Fitting a Helical Minibinder to a GUN4-like Protein

The surface this binder covers is largely helical, with an arginine-rich middle flanked by exposed aromatic side chains. It belongs to a GUN4-like domain-containing protein from Nostocales, and the sequence may represent just one domain.

Target: MAKNQTQIFHQKSWFSLDTHNYAFVNRYYSTGALGIYKKLKNFLADGKWREANEETRIVMLKVAGRSQEGFFQEEDIERFPRQDLETIDRLWRSYSLDRFGFNIQRYIWQNVQEDWHEFGDCLKWGYYDEWDNFQWISKEEINFTLNAPEGHLPAVFPCLTQSKRYSCGMGF

The binder has 83 residues and three helices.

Starting design: MSSDEGFSPEERVDALDAVLGPRYDPGMSLEEMLEVTEEVREEFRAAAEEEGLLDNPLVQMIARALDEEYDYYRRLVERRRRR

This is the structural model for those sequences.
Amino acid sequence: MAKNQTQIFHQKSWFSLDTHNYAFVNRYYSTGALGIYKKLKNFLADGKWREANEETRIVMLKVAGRSQEGFFQEEDIERFPRQDLETIDRLWRSYSLDRFGFNIQRYIWQNVQEDWHEFGDCLKWGYYDEWDNFQWISKEEINFTLNAPEGHLPAVFPCLTQSKRYSCGMGF
Amino acid sequence: MSSDEGFSPEERVDALDAVLGPRYDPGMSLEEMLEVTEEVREEFRAAAEEEGLLDNPLVQMIARALDEEYDYYRRLVERRRRR
């Protein structure tokens, strides 16, 4: 791989030139404990999918500063830190054989061309009844097992948005 | 290291947060995530090589985690294009 000037600029942020001792990487170790994500990690490692799903909701509310309200405002969705979304996604992926996580859900969202009903149908968060009317499932109908369809978990966006479109507030 | 292999899932998450997190922007597409991951992967390796750190176990584990993350985004992007 050929080096260039842009790559040289980024080299300083990886390894401190003053120390040559992985200062950036070592600082990473000192913060490595997942912080607020430790309970989520433990539930996922134990295969406690229902508890992991609930903890995902709780930690997302904490990150957004909405623990007291118990739900997101529209602006919280748009400005939710990408880093936290990726952290949660990586935890879900790592413990679910890549079956679950936000990035699978994003892939499906884009594949259905941002059609909410097709999205819900693909994730099995909803279905078309015999009259061709779309029906969102209830919270009791969420499948908290590894047999659930790819991307079915975490199922948190219906719980995070309390408006009349609680099942549809899933802008990524 | 508790075993004789790479990162635990927890360690992998922490490592990727540190090296990829600074490059994230809200609203990044899957294709943009793939591109950023490729760039960081190449930059990290080049920086480690220049500093003579390629044999360092932590550096090797981070490089491997970046390779795995790149592969993940690549598979998602390629699945999209087939539809």
């Amino acid at each position: 791989m050929a080096k260039n000037q842009t790559q040289i600029f980024h080299q300083k942020s990886w390894f401190s030139l003053d120390t040559h001792n992985y200062a950036f990487v070592n600082r990473y170790y000192s913060t490595g404990a997942l912080g607020i994500y430790k309970k989520l990690k433990n539930f996922l490692a134990d295969g406690k999918w229902r508890e992991a799903n609930e903890e995902t909701r709780i930690v997302m509310l904490k990150v957004a500063g909405r623990s007291q309200e118990g739900f997101f405002q529209e602006e919280d969705i748009e400005r939710f830190p990408r880093q936290d979304l990726e952290t949660i996604d990586r935890l879900w992926r790592s413990y679910s054989l890549d079956r679950f996580g936000f990035n699978i859900q994003r892939y499906i969202w884009q594949n259905v061309q941002e059609d909410w009903h097709e999205f819900g149908d693909c994730l099995k968060w909803g279905y078309y009844d015999e009259w061709d009317n779309f029906q969102w499932i209830s919270k009791e109908e969420i499948n908290f097992t590894l047999n659930a369809p790819e991307g079915h978990l975490p199922a948190v966006f219906p719980c995070l948005t309390q408006s009349k479109r609680y099942s549809c507030g899933m802008g990524f | 290291m508790s075993s004789d292999e790479g990162f635990s899932p927890e360690e992998r998450v922490d490592a990727l947060d540190a090296v990829l997190g600074p490059r994230y922007d809200p609203g990044m597409s899957l294709e943009e995530m793939l591109e950023v991951t490729e760039e960081v992967r190449e930059e990290f390796r080049a920086a480690a090589e220049e500093e003579g750190l390629l044999d360092n176990p932590l550096v090797q584990m981070i490089a491997r985690a970046l390779d795995e993350e790149y592969d993940y985004y690549r598979r998602l992007v390629e699945r999209r294009r087939r539809r």

Every structure and every change in binding described here is computed, not measured.

Step 1 makes the substitutions P9I and L58Q. In the binder's first helix, P9 rests on target S94 and Y95, while L58 in the third grazes target Y29. What the pair does to predicted binding is strengthen it, and both are kept. The pose shifts, I9 retains proline's partners, and Q58 has no steady contact. Isoleucine may cover the tyrosine better, but neither substitution is tested alone.

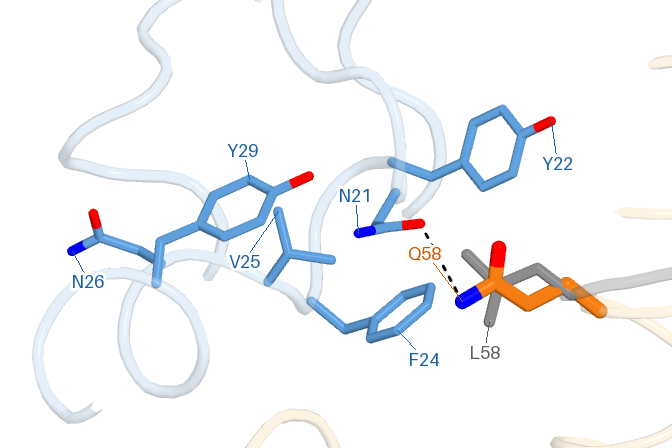
L58Q near target V25 and Y29, with the old side chain gray, the new one orange and target residues blue. Only one of the repeated predictions is pictured each time, with dashes for its possible hydrogen bonds; the discussion ignores those that don't recur across predictions.

Step 2 introduces A47V and E69M. A47, in the second helix, has no steady contact, whereas E69, in the third, forms salt bridges with target R90 and R93. After these changes, the binder is expected to hold on far more loosely than the best design so far. No reliable pose emerges, perhaps because uncharged methionine cannot pair with the arginines.

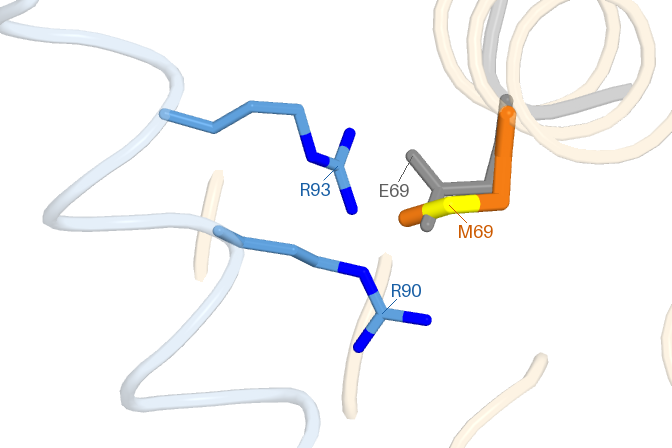
E69M overlaid on the earlier pose, beside target R90 and R93.

Step 3 applies Y24F and D25R in the binder's first connecting loop. Y24 lies against target R82, Q83 and E86 and hydrogen-bonds to R90, while D25 brushes R82. Set against the best design so far, the variant's predicted binding is superior, and both substitutions stay. F24 still meets target R82 and E86, and R25 remains marginal. Binder Y73 now hydrogen-bonds to target R90, and binder D17 gains a backbone hydrogen bond with target Q83. Removing the hydroxyl may free R90 for its new partner, though D25R could contribute.

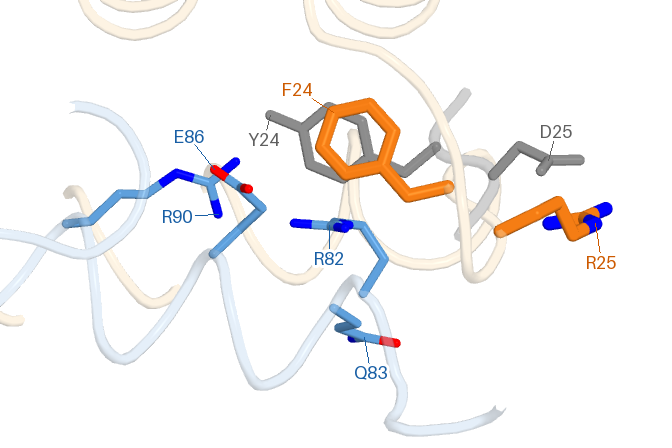
Y24F and D25R with target R82, Q83, E86 and R90.

Step 4 combines L30I and E69V. L30, in the second helix, touches target N103 and R106, and E69 pairs with target R90 and R93. The variant is thought to be much less able to bind. It has no dependable pose. Lost charge pairing is again a suspect, and both new side chains branch near the backbone, which helices tend to disfavor.

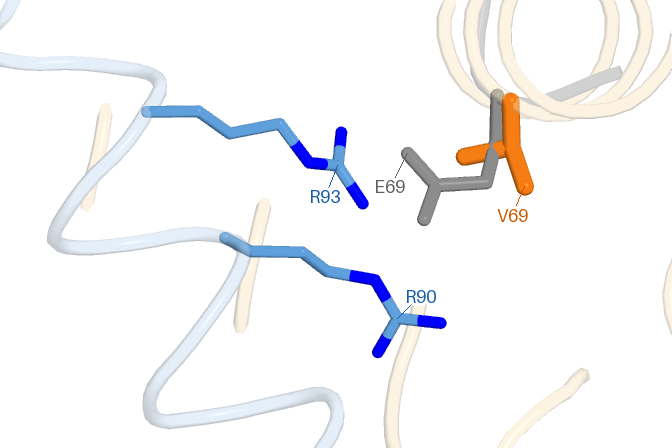
E69V overlaid on the earlier pose, near target R90 and R93.

Step 5 tests F24W and L30Q, where the binder contacts target R82 and E86, and N103 and R106, respectively. Here the computed call is that binding is sharply down. W24 adds target Q83 and Q30 hydrogen-bonds to target N103, but the bonds gained in step 3 disappear. New hydrogen bonds need not help, since polar groups must give up water to form them.

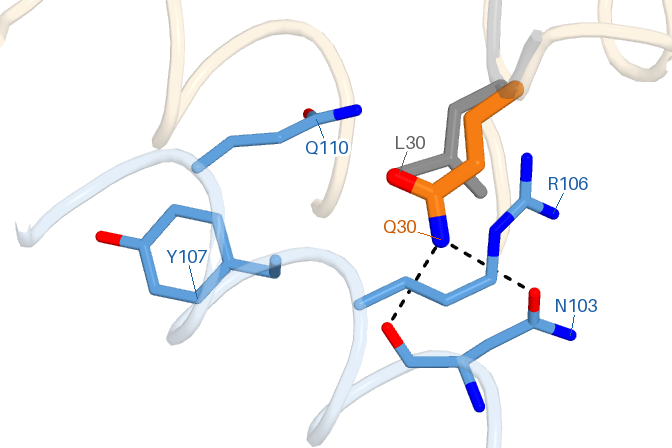
L30Q among target N103, R106, Y107 and Q110.

Step 6 makes M28G and Y72M. The loop residue M28 has a backbone hydrogen bond with target R106, and Y72, in the third helix, lies on target R93 and N103. In summary, the prediction is a major setback. With no trustworthy pose, the cause is uncertain, though glycine may loosen the loop and methionine lacks tyrosine's flat face.

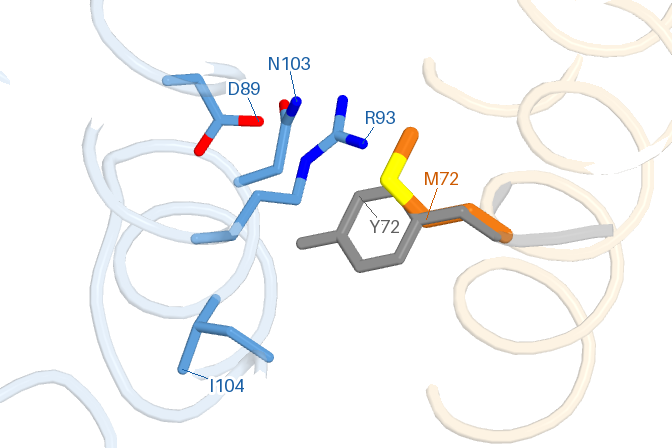
Y72M overlaid on the earlier pose, by target R93 and N103.

Step 7 pairs V19G with S29A. V19, in the first helix, touches target Y28, and the loop residue S29 skims target R106. The computed effect is to weaken binding greatly. The model finds no convincing pose. Glycine removes a nonpolar contact and may also destabilize the helix.

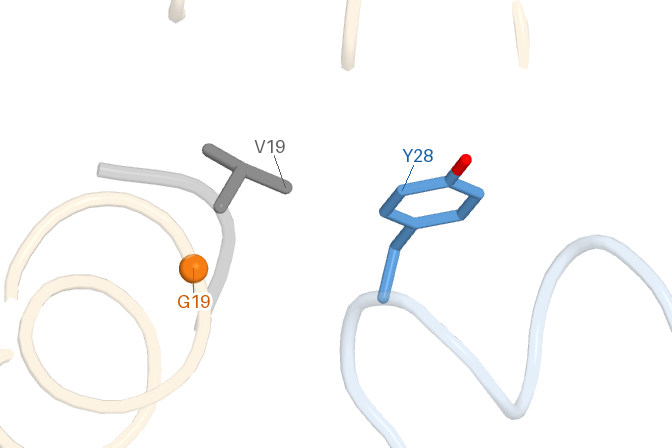
V19G overlaid on the earlier pose, next to target Y28.

Step 8 brings in R12Y and Y72W. R12 has no steady partner, and Y72 sits against target R93 and N103. Afterward, the binder's predicted hold is far looser than that of the best design so far. No credible pose results. Tryptophan may be too bulky here, but R12Y could equally be responsible.

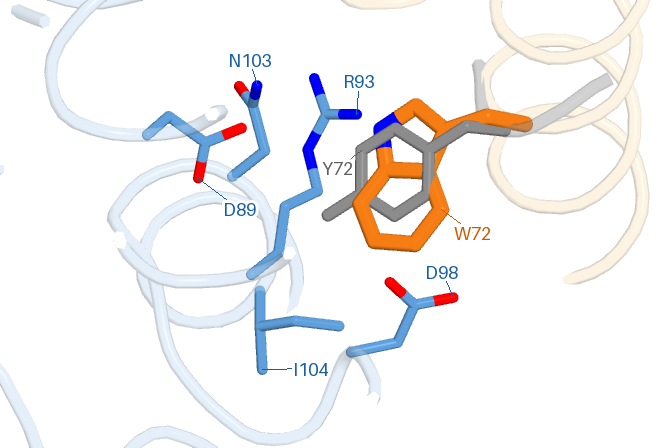
Y72W overlaid on the earlier pose, near target D89, R93 and N103.

Step 9 changes the first helix with A18D and L20Y. A18 makes no steady contact, and L20 only just reaches target R90. Compared with the best design so far, modelled binding is far inferior. The pose is unresolved, and the sparse earlier contacts do not explain the loss.

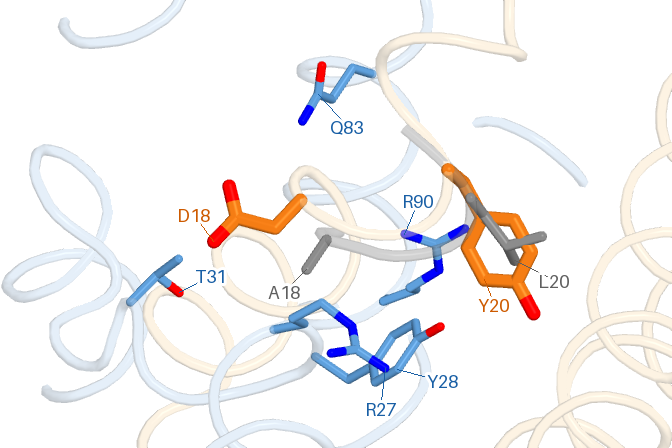
A18D and L20Y overlaid on the earlier pose, with target Y28, Q83 and R90.

Step 10 joins L30F to Y72G. L30 contacts target N103 and R106, and Y72 contacts target R93 and N103. The variant is expected to be far less able to bind. It yields no reliable pose. Glycine strips away a ring and may weaken the third helix, so this says little about F30 itself.

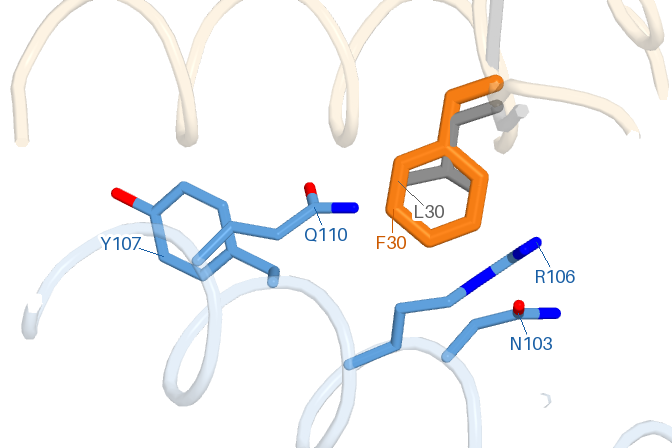
L30F overlaid on the earlier pose, near target N103, R106 and Y107.

Step 11 makes A15G and V59F. A15, in the first helix, has no steady contact, while V59, in the third, touches target F24. The predicted call is that binding is steeply down. No pose is dependable. A more flexible helix or crowding by the new ring could be the cause.

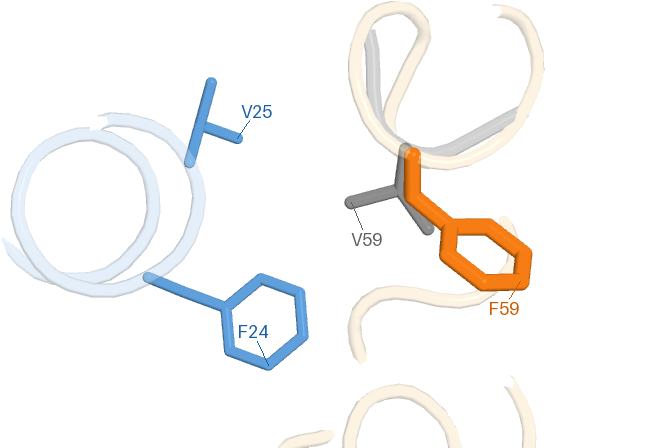
V59F overlaid on the earlier pose, beside target F24 and V25.

Step 12 combines L30F with R80L. L30 touches target N103 and R106, and R80, late in the third helix, lies against target Y107 and Q110, hydrogen-bonding to the latter. The predicted result is an improvement, and both substitutions are carried forward. In a shifted pose, F30 adds target Y107, while L80 gives up the hydrogen bond but touches target Y107, Q110 and N111. Together they plausibly give the tyrosine a better nonpolar cover. F30's presence here also points toward Y72G as the trouble in step 10.

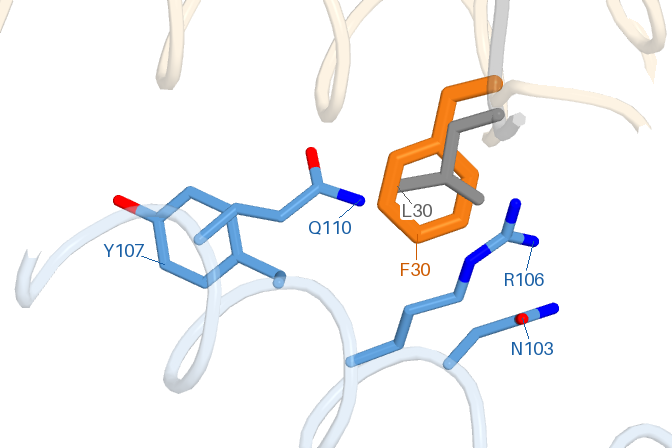
L30F with target N103, R106, Y107 and Q110.

Step 13 introduces E69S and Y72S, replacing the glutamate paired with target R90 and R93 and the ring on target R93 and N103. What this does to predicted binding is leave it about as is, so neither is adopted. The pose is different, with S69 hydrogen-bonding to target D98 and S72 to the backbone of target L97. The original residues thus seem to support one arrangement, without being indispensable in every other.

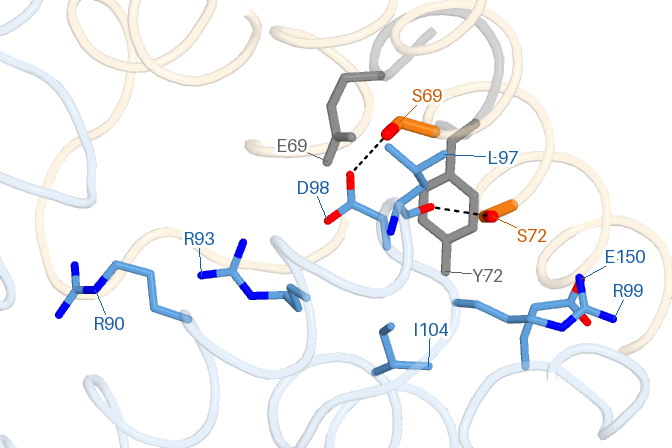
E69S and Y72S near target R90, R93, L97 and D98.

Step 14 tests D14I and E43D. D14, in the first helix, grazes target Y28, A33 and L34, and E43, in the second, has no steady contact. With these changes, the binder is predicted to hold about as tightly as the best design so far, which stands. I14 settles on target G32, A33 and L34, and D43 touches target W14. These peripheral contacts apparently add little overall.

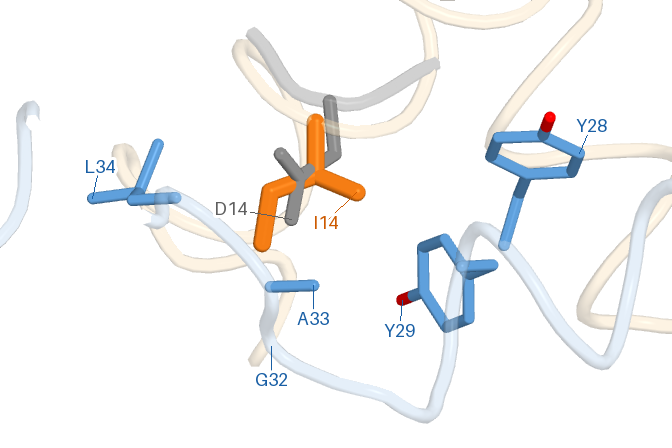
D14I beside target G32, A33 and L34.

Step 15 applies F24L and M33T. Both binder residues, in the loop and second helix respectively, rest on target R82 and E86. Against the best design so far, computed binding is indistinguishable, and the pair is dropped. L24 keeps both partners, and T33 hydrogen-bonds to target R82. The pose shifts, trading contacts with target F15 for others with target F24 and Y28, so gains and losses may cancel.

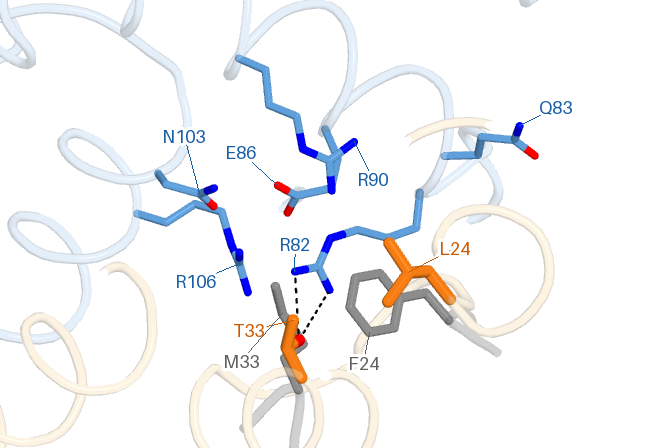
F24L and M33T near target R82, Q83 and E86.

Step 16 makes I9L and M28F. I9 lies on target S94 and Y95, and M28 has its backbone hydrogen bond with target R106. The variant is predicted to be much less able to bind. Both positions keep their contacts, so the local picture does not explain the drop. Elsewhere, binder D17 loses its backbone bond with target Q83, and binder F44 moves from target F15 toward F24 and Y28.

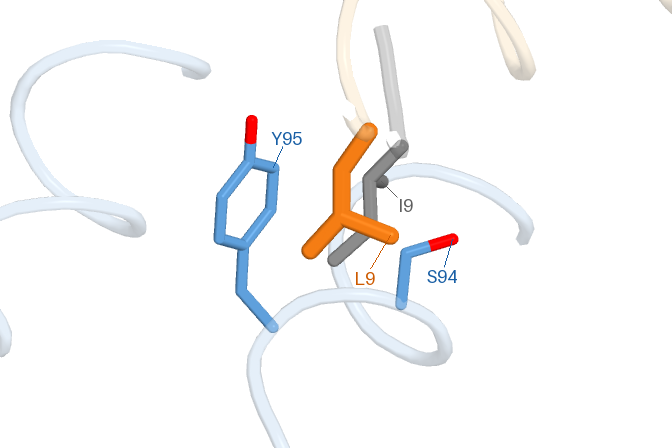
I9L against target S94 and Y95.

Step 17 pairs F24V with F30Y. Binder F24 touches target R82 and E86, and F30 touches target N103, R106 and Y107. The modelled call is that binding is far down. V24 exchanges target E86 for Q83, while Y30 hydrogen-bonds to the backbone of target N103 but leaves Y107. Binder Y73 also loses its bond to target R90. As with Q30, a polar group may suit this site poorly, although position 24 changes in both cases.

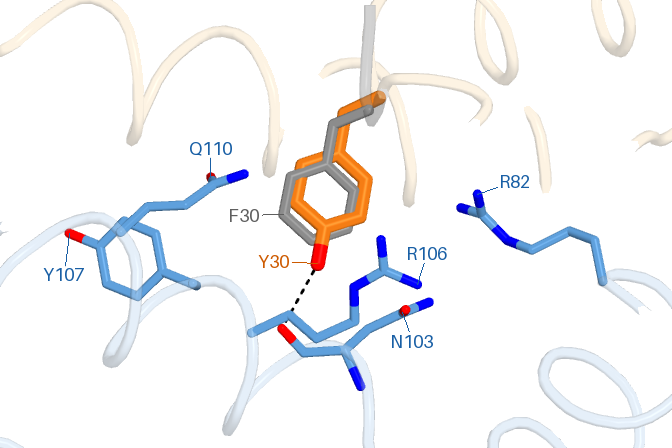
F30Y among target N103, R106 and Y107.

Step 18 introduces E10W and D14W in the first helix. E10 touches target L34 and forms salt bridges with target K38 and K41, while D14 skims target Y28, A33 and L34. Overall, the prediction is a neutral change, and neither is kept. The pose shifts, placing binder W10 on target L34, Y37, K41 and L91, and binder W14 on target V25, Y29 and L34. The broader packing may merely repay the lost salt bridges.

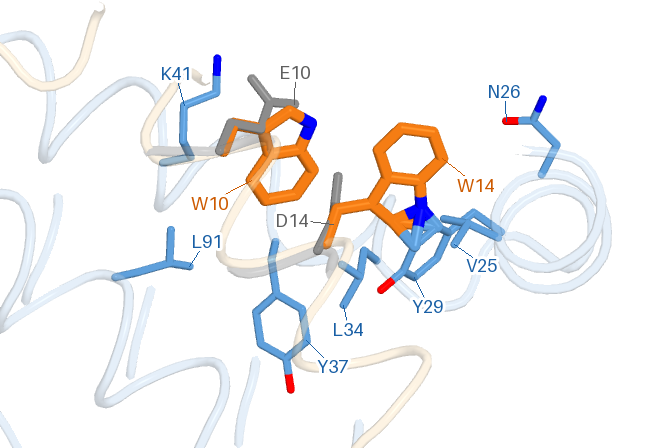
E10W and D14W near target Y29, L34, Y37 and K41.

The best design overall comes from step 12. It carries P9I, Y24F, D25R, L30F, L58Q and R80L, and is predicted to bind far better than the starting design.

Final design: MSSDEGFSIEERVDALDAVLGPRFRPGMSFEEMLEVTEEVREEFRAAAEEEGLLDNPQVQMIARALDEEYDYYRRLVERLRRR

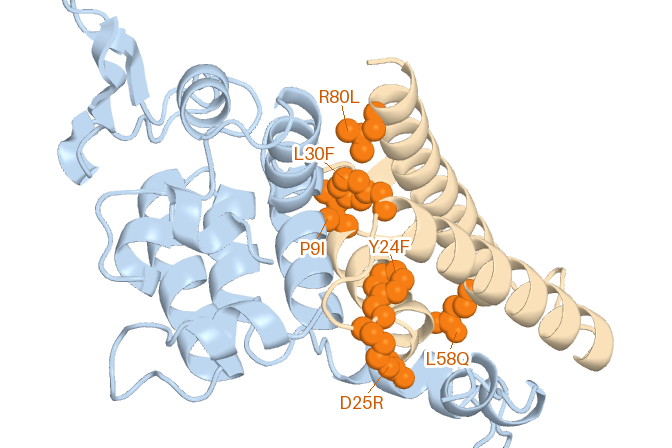
The whole final complex, with the target pale blue, the binder pale orange and side chains that differ from the start as orange spheres.

For this target, the predictions favor nonpolar side chains on the exposed aromatics: binder I9 on target Y95, F30 and L80 on target Y107, and F44 on target W14 and F15. Across the charged middle, they favor phenylalanine, or possibly leucine, at binder position 24 against target R82 and E86. In the final pose, binder E69 pairs with target R90 and R93, Y72 lies on target R93, and D17 and Y73 supply hydrogen bonds. Binder E10 meets target K38 and K41, though tryptophan appears tolerated there.

The predictions disfavor variants with new glycines, polar residues or isoleucine at binder position 30, tryptophan or valine at 24, or replacements for M28. They also disfavor replacing E69 or Y72, except for the neutral double serine variant with its different pose. Because every substitution is tested with a partner, these preferences for individual positions remain inferences.